Researcher: The target is the cystatin domain of cysteine proteinase inhibitor 1 from Oryza sativa subsp. japonica.

Target sequence: GGVEPVGNENDLHLVDLARFAVTEHNKKANSLLEFEKLVSVKQQVVAGTLYYFTIEVKEGDAKKLYEAKVWEKPWMDFKELQEFKPVD

Starting antibody Fv, numbered sequentially along each chain: VH: EVQLVQSGAEVKKPGESLKISCKGSGYTFTEYLTGWVRQMPGKGLEWMGDILPFLDKTYYSEKFKVQVTISADKSISTAYLQWSSLKASDTAMYYCARSNGELSPALDYWGQGTLVTVSS VL: DIVMTQTPLSLSVTPGQPASISCRSSQSLLNRYGKNALHWYLQKPGQSPQLLIYEASKRYEGVPDRFSGSGSGTDFTLKISRVEAEDVGVYYCMQIRRLPYTFGQGTKVEIK

This is the structural model for those sequences.
Amino acid sequence: GGVEPVGNENDLHLVDLARFAVTEHNKKANSLLEFEKLVSVKQQVVAGTLYYFTIEVKEGDAKKLYEAKVWEKPWMDFKELQEFKPVD
Amino acid sequence: EVQLVQSGAEVKKPGESLKISCKGSGYTFTEYLTGWVRQMPGKGLEWMGDILPFLDKTYYSEKFKVQVTISADKSISTAYLQWSSLKASDTAMYYCARSNGELSPALDYWGQGTLVTVSS
Amino acid sequence: DIVMTQTPLSLSVTPGQPASISCRSSQSLLNRYGKNALHWYLQKPGQSPQLLIYEASKRYEGVPDRFSGSGSGTDFTLKISRVEAEDVGVYYCMQIRRLPYTFGQGTKVEIK
């Protein structure tokens, strides 16, 4: 399906997926970003759901925005970070 | 209507390469998992792996991971199963099947099967 | 890998009589949403497999209501309330809870 906004950035599951994105990025990039806030969410229904997060993080004392793509297959507890990049 | 149409039967010798195809129609091919299932003569079903073409992500059963390659060509809505060097033990019926991309991820539509015969 | 064990492996049934097939998994198939990641398929002679029951108990569209599925966790049952000639074939359970997805060995159903 198409990419559609999701109207609940406070949803616990979506926040948990956004935290997962930051944690996974930190592992792969040897970085120390601190999750601060889930700013916005869009989703695309494919096999499972592909989430497009805008996440506010803290790097040192600075707050920065990143975009993340997370693929979830909920029937088997699968999630995988597809992309993590700064917002220009 | 949803259809998966597979390439025709193959008779091969050990050591030859082979690429069989599965063309999906009647749905947005790239948004569904396409899986491959092997059935050896007189035996049950074995899931080999699948692909989500939208993300170009492929997952294999460990048993088959080094034996086959699963791929897709999004422009023609076609998935492939490929061997670089066939063995007699690869003789089997091979099915492709679509997995629903939402809350019901069952293999709901199946291809007609491709019989691969590898004789020594 | 999750091992799926079906019993019996073969079943010969008088037409009009019930049939029952058991499927047991080596690990729980219950996911975090309370759904069982377990499907049932029928492969009629000379045909591709076809979906009968998904999520342990839900009939797929077009499947007659004489087919029913039950069970949860590790123990599942497919029942045919009155076996008909068109029900002949091999029945498989399949789990999708963990990769690799695995099938049971199959249960061949015949008319005697």
């Amino acid at each position: 399906g198409g990419v559609e906004p999701v109207g609940n950035e406070n949803d616990l599951h979506l926040v948990d997926l956004a935290r997962f994105a930051v944690t996974e990025h930190n592992k792969k990039a040897n970085s120390l970003l601190e999750f601060e806030k889930l700013v916005s969410v869009k989703q695309q229904v494919v096999a499972g759901t592909l989430y497009y997060f805008t996440i506010e993080v803290k790097e040192g004392d600075a707050k920065k925005l990143y975009e993340a793509k997370v693929w979830e297959k909920p029937w088997m507890d699968f999630k995988e970070l597809q992309e993590f990049k700064p917002v220009d | 209507e949803v259809q998966l149409v597979q390439s025709g039967a193959e008779v091969k010798k050990p050591g030859e390469s082979l690429k069989i195809s599965c063309k999906g129609s009647g749905y947005t091919f790239t948004e569904y998992l396409t899986g491959w299932v092997r059935q050896m003569p007189g035996k049950g079903l074995e899931w080999m792996g699948d692909i989500l073409p939208f993300l170009d992500k492929t997952y294999y059963s460990e048993k088959f991971k080094v034996q086959v390659t699963i791929s897709a060509d999004k422009s023609i809505s076609t998935a492939y199963l490929q061997w670089s060097s066939l063995k007699a033990s690869d003789t089997a019926m091979y099915y492709c099947a679509r997995s629903n991309g939402e809350l019901s991820p069952a293999l709901d539509y199946w291809g007609q099967g491709t019989l691969v015969t590898v004789s020594s | 890998d999750i091992v799926m064990t079906q019993t019996p492996l073969s079943l010969s049934v008088t037409p009009g009589q019930p049939a029952s097939i058991s499927c047991r998994s080596s690990q729980s198939l219950l996911n975090r949403y309370g759904k069982n990641a377990l499907h049932w398929y029928l492969q009629k002679p000379g045909q591709s497999p076809q979906l009968l029951i998904y999520e342990a108990s839900k009939r797929y569209e077009g499947v007659p209501d004489r087919f029913s599925g039950s069970g949860s966790g590790t123990d599942f049952t497919l029942k045919i309330s009155r076996v008909e000639a068109e029900d002949v074939g091999v029945y498989y359970c399949m789990q999708i809870r963990r990769l690799p997805y695995t099938f049971g060995q199959g249960t061949k159903v015949e008319i005697k």

Modeller: All structures and shifts in binding here are computed predictions, unconfirmed by measurement.

Researcher: What do heavy G101K and E102M do in CDR-H3?

Modeller: Gly101 shares a backbone hydrogen bond with target Gly48, while Glu102 grazes target Val45 and Trp75. The pair is predicted to be harmless, leaving the starting design as the incumbent. Lys101 instead bonds to target Val45's backbone and touches Val46, perhaps an even trade.

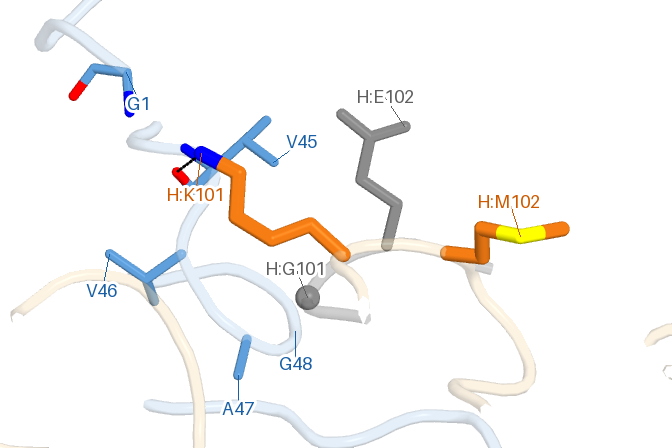
Heavy G101K and E102M near target Val45 to Gly48, with old side chains gray, new ones orange and target residues blue. Throughout, dashed lines are the polar contacts of just the one model drawn; the discussion ignores those that don't recur across predictions.

Researcher: And heavy E31V, Y32D and Y59K?

Modeller: In CDR-H1, Glu31 hydrogen-bonds to target Gly1 and Tyr32 brushes Ala47. CDR-H2's Tyr59 contacts target Trp71, Phe78 and Glu80. This variant is expected to reduce affinity. Val31 loses the Gly1 bond, and Lys59 leaves Trp71. Its salt bridge to Glu80 merely replaces heavy Lys57's, probably offering little compensation.

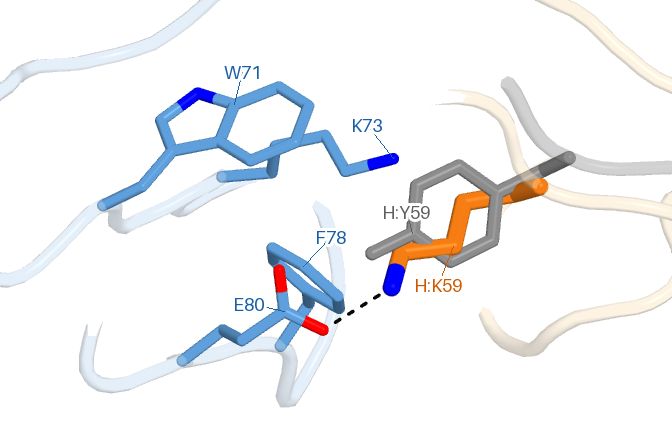
Heavy Y59K beside target Trp71, Phe78 and Glu80.

Researcher: What about heavy L33T and F54T with light R97N?

Modeller: Leu33 rests against target Ala47 and Trp75, Phe54 covers target Gln44, Val46 and Leu50, and Arg97 pairs with target Asp77. The combination is predicted to be harmful. The threonines cover less hydrophobic surface and the salt bridge disappears; either loss could matter.

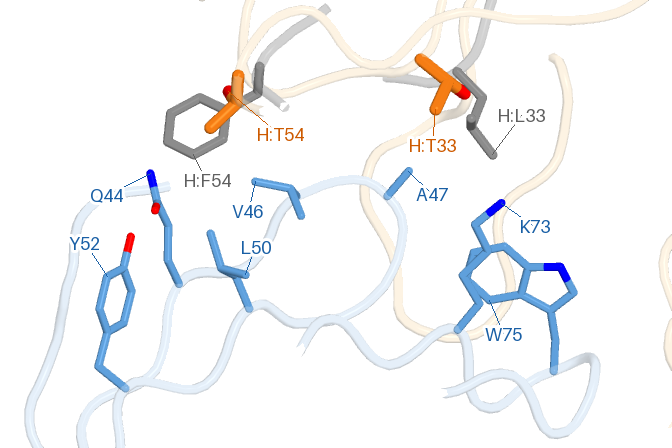
Heavy F54T and L33T near target Val46, Ala47, Leu50 and Trp75.

Researcher: Heavy L103T and P105G, in CDR-H3?

Modeller: Leu103 has no lasting contact, and Pro105 lies against target Trp75. These changes are expected to enhance affinity and give a new incumbent. Gly105 hardly reaches Trp75, but light Asn31, Arg32 and Tyr33 gain hydrogen bonds to target Trp75, Asp77 and His13, respectively. Extra room may let CDR-L1 settle closer.

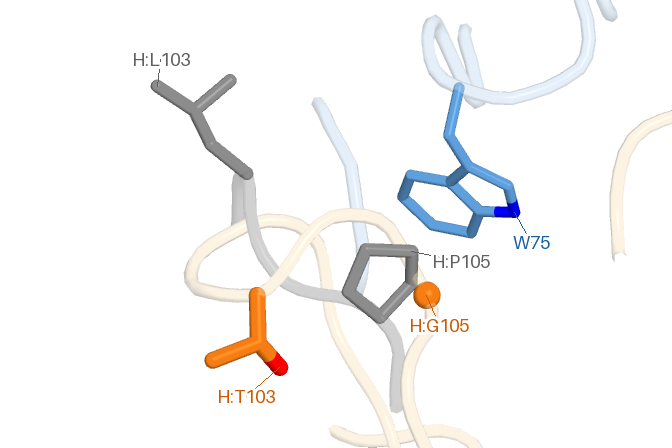
Heavy P105G and L103T with target Trp75.

Researcher: How about heavy S104G with light I96T?

Modeller: Ser104 skims target Trp75, while Ile96 in CDR-L3 presses against it. The pair is predicted to be slightly helpful and joins the incumbent. Both replacements touch Trp75 only faintly, possibly easing crowding around its ring.

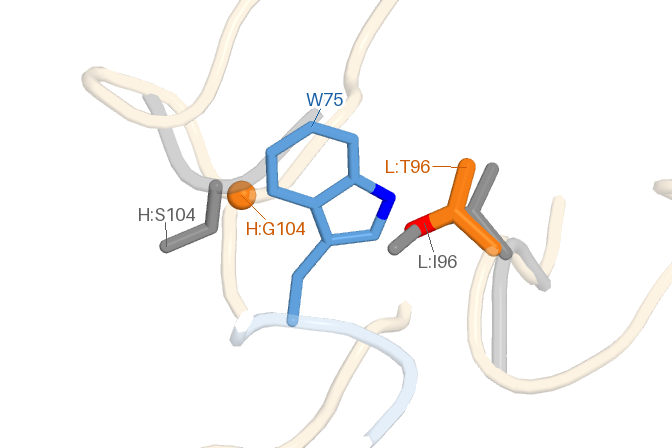
Light I96T and heavy S104G around target Trp75.

Researcher: And heavy L52N with G101F?

Modeller: Leu52 contacts target Val46, Ala47 and Trp71, whereas Gly101 now makes only glancing contacts. This is expected to reduce affinity slightly. Phe101 reaches target Val45, Gly48 and Trp75, but Asn52 loses Val46, and heavy Glu31 loses its backbone bond to Ala47. Those losses may outweigh the added packing.

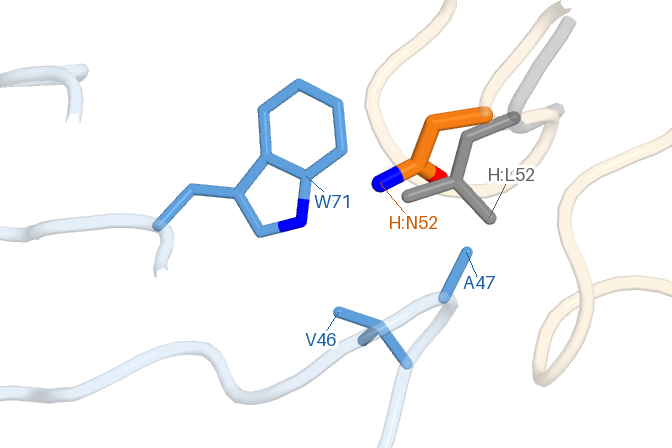
Heavy L52N beside target Val46, Ala47 and Trp71.

Researcher: Light R32S and R98Q?

Modeller: Arg32 engages target His13 and Asp77; Arg98 brushes target Met76. Predicted affinity holds steady, so the incumbent stays. Ser32 gives up His13 but adds a hydrogen bond to Asp77, which may compensate.

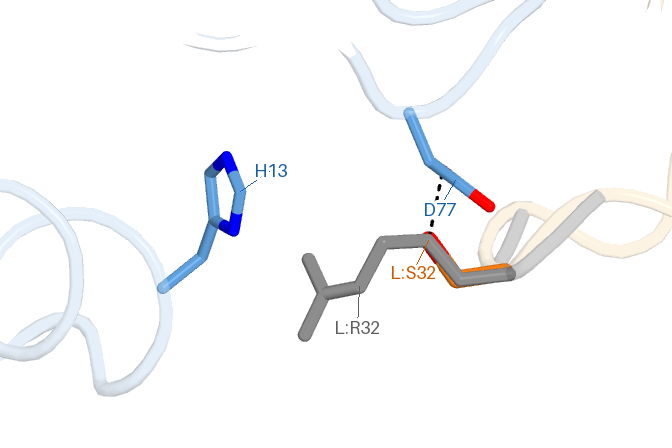
Light R32S with target His13 and Asp77.

Researcher: What if light R32S accompanies light Y101D instead?

Modeller: Tyr101, in CDR-L3, hydrogen-bonds to target Trp75 and touches Met76. The pair is predicted to be harmless but is not kept. Ser32 again holds Asp77, while Asp101 scarcely reaches Met76, suggesting that the tyrosine is dispensable.

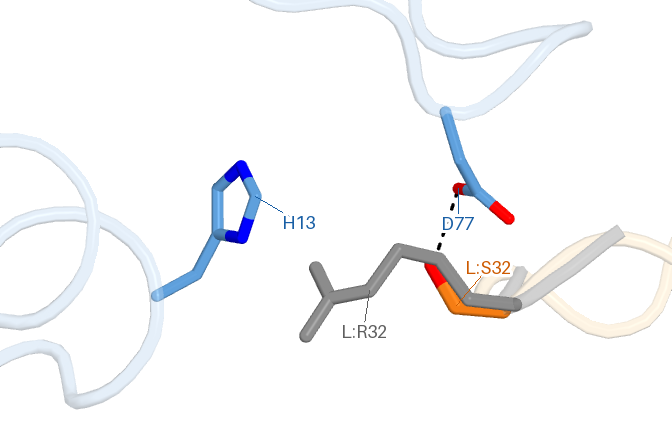
Light R32S near target His13 and Asp77.

Researcher: Heavy L33F and T103L with light Y33R?

Modeller: Leu33 meets target Ala47 and Trp75, Thr103 has no stable partner, and Tyr33 contacts target His13, Glu72 and Pro74. Little shift in affinity is expected, and the incumbent remains. Phe33 trades target Trp75 for Trp71 and Lys73, and Arg33 forms a salt bridge with Glu72. Packing lost at heavy Phe54 and Tyr59 may offset this.

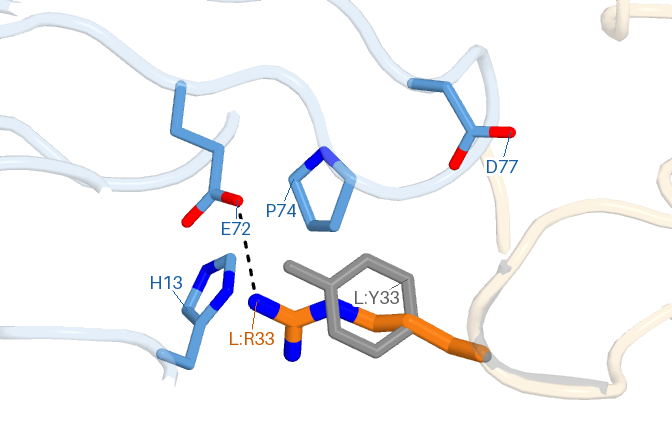
Light Y33R beside target His13, Glu72 and Pro74.

Researcher: And heavy N100D and T103L with light R32S?

Modeller: Asn100, in CDR-H3, leans on target Ala47. These changes are predicted to be harmless, without displacing the incumbent. Asp100 and Leu103 make no lasting contact. Tolerance of leucine's return suggests that heavy P105G drives the earlier gain.

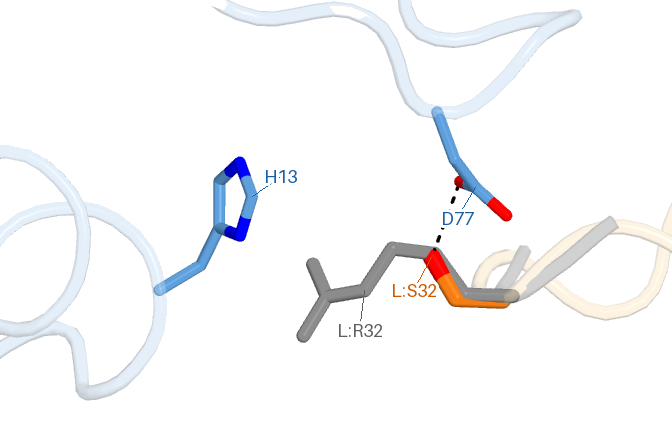
Light R32S alongside target His13 and Asp77.

Researcher: What about heavy E31D and T58S?

Modeller: Glu31 bonds to the target backbone at Gly1 and Ala47; Thr58 has no steady partner. Affinity is expected to stay similar, and neither is kept. Asp31 preserves both bonds, so the shorter acid apparently suffices.

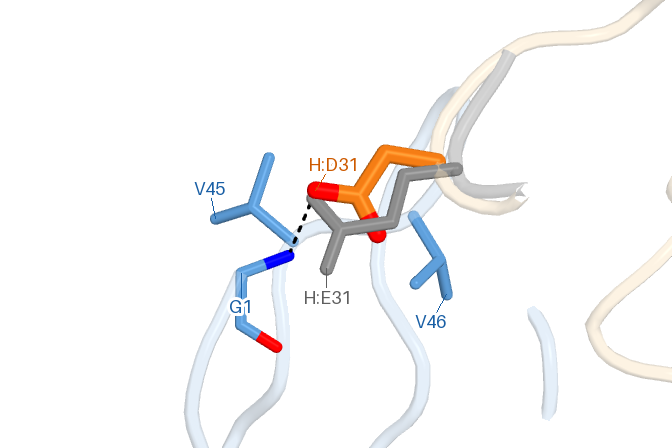
Heavy E31D near target Gly1, Val45 and Val46.

Researcher: Heavy G104Y with light T96I?

Modeller: Both existing residues only graze target Trp75. The variant is predicted to be harmful. Tyr104 and Ile96 press on that ring, while heavy Leu33 loses it and heavy Leu52 loses target Val46 and Ala47. Bulk here may push other contacts apart.

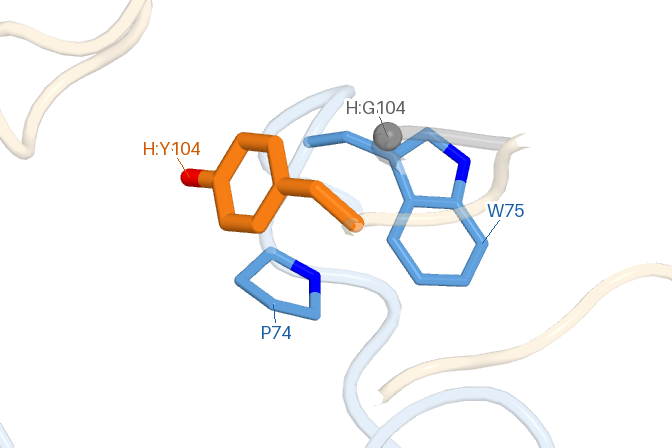
Heavy G104Y beside target Pro74 and Trp75.

Researcher: How does heavy L55M fare with light Y33L and A37M?

Modeller: Leu55 touches target Trp71, Tyr33 hydrogen-bonds to target His13 and Glu72, and Ala37 skims target Trp75. Together the changes are expected to reduce affinity. Both methionines add packing, but light Leu33 cannot make those hydrogen bonds, a plausible cost.

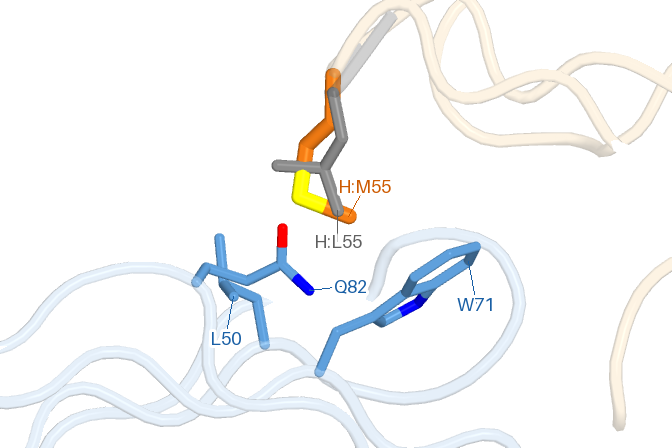
Heavy L55M among target Leu50, Trp71 and Gln82.

Researcher: And light Y33R with A37V?

Modeller: Starting from those same CDR-L1 contacts, this pair is predicted to be harmless, and the incumbent stands. Val37 meets target Trp75, while Arg33 retains target His13 and Glu72, consistent with a preference for polar side chains there.

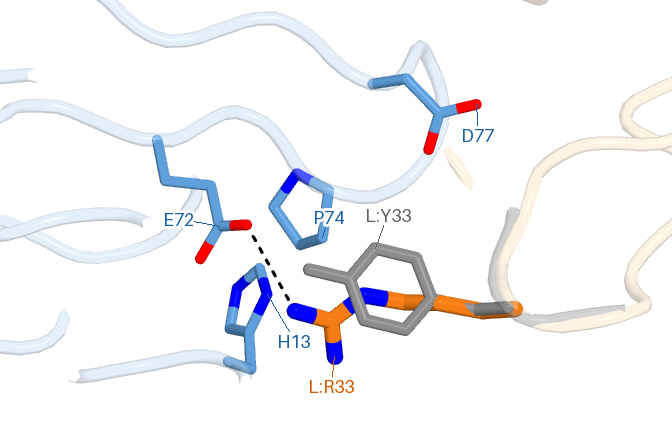
Light Y33R near target His13, Glu72 and Pro74.

Researcher: Heavy L52E with light L99M?

Modeller: Leu52 sits against target Val46, Ala47 and Trp71, and Leu99 against target Met76. Expected affinity barely moves, so neither is adopted. Met99 keeps its partner, and Glu52 bonds to Ala47's backbone, perhaps balancing the loss of Val46.

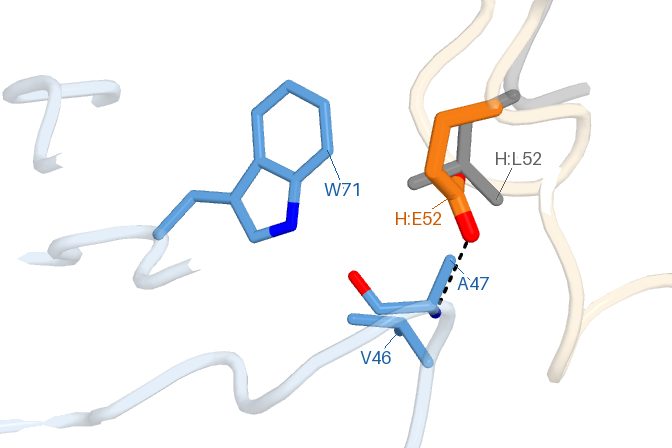
Heavy L52E with target Val46, Ala47 and Trp71.

Researcher: What about heavy G104S with light R32S?

Modeller: Gly104 brushes target Trp75, and Arg32 holds target His13 and Asp77. The variant is predicted to be harmless but is not retained. Ser32 bonds to Asp77, and Ser104 rests on Trp75, apparently small enough to fit.

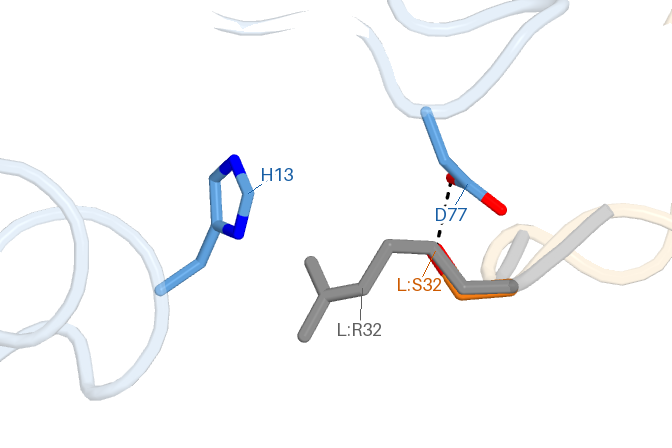
Light R32S beside target His13 and Asp77.

Researcher: Heavy L33F with light Y33R and Y101L?

Modeller: Heavy Leu33 and light Tyr101 both contact target Trp75, while light Tyr33 bonds to target His13 and Glu72. This combination is expected to enhance affinity and becomes the incumbent. Phe33 covers target Ala47, Trp71 and Lys73; light Arg33 and Arg32 form salt bridges with target Glu72 and Asp77; Leu101 releases Trp75. The first two changes give no gain alongside heavy T103L, so Y101L may supply the room they need.

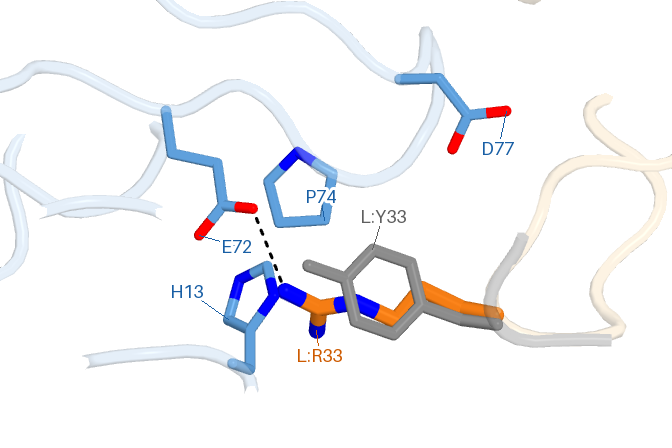
Light Y33R with target His13, Glu72, Pro74 and Asp77.

Researcher: And heavy E31D with light T96I?

Modeller: Glu31 bonds to target Gly1 and Ala47, while Thr96 grazes target Trp75 and Met76. The pair is predicted to be harmful. Asp31 keeps its bonds, but Ile96 presses on Trp75, and heavy Asn100 and Gly101 lose Ala47. Isoleucine is the likelier cause, since both variants restoring it fare worse.

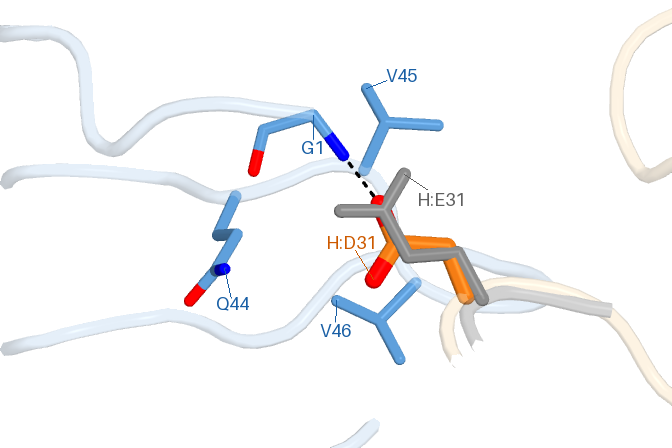
Heavy E31D beside target Gly1, Gln44 and Val46.

Researcher: Which design is best overall?

Modeller: The incumbent, carrying heavy L33F, L103T, S104G and P105G with light Y33R, I96T and Y101L. It is predicted to bind far better than the start, with a confidently modelled interface.

Its sequence: VH: EVQLVQSGAEVKKPGESLKISCKGSGYTFTEYFTGWVRQMPGKGLEWMGDILPFLDKTYYSEKFKVQVTISADKSISTAYLQWSSLKASDTAMYYCARSNGETGGALDYWGQGTLVTVSS VL: DIVMTQTPLSLSVTPGQPASISCRSSQSLLNRRGKNALHWYLQKPGQSPQLLIYEASKRYEGVPDRFSGSGSGTDFTLKISRVEAEDVGVYYCMQTRRLPLTFGQGTKVEIK

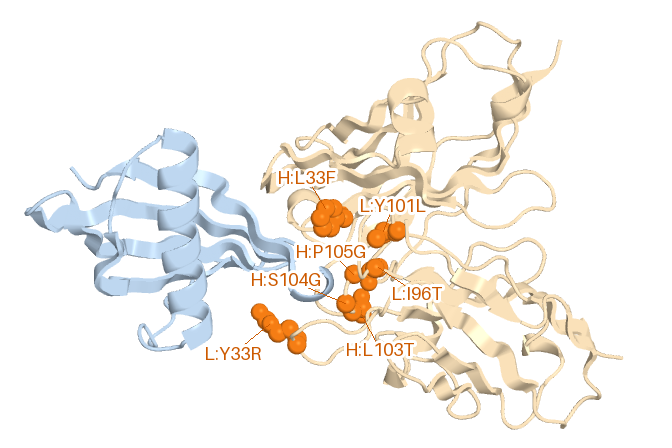
The final complex, target pale blue and binder pale orange, with side chains differing from the start as orange spheres.

Researcher: What does this target want from a binder?

Modeller: The predictions favor hydrophobic side chains at heavy 33, 52, 54 and 55 over target Val46, Ala47 and Trp71, though heavy 52 tolerates glutamate. Around that patch they favor polar partners: an acid at heavy 31 for target Gly1, heavy Lys57 for target Glu80, light Arg33 for target His13 and Glu72, and light Arg97 for target Asp77.

Near target Trp75, they favor small residues at heavy 104 and 105 and light 96. Because the changes come in groups, individual roles remain inferences, but the predictions argue against crowding that tryptophan, thinning the hydrophobic patch or making light 33 nonpolar.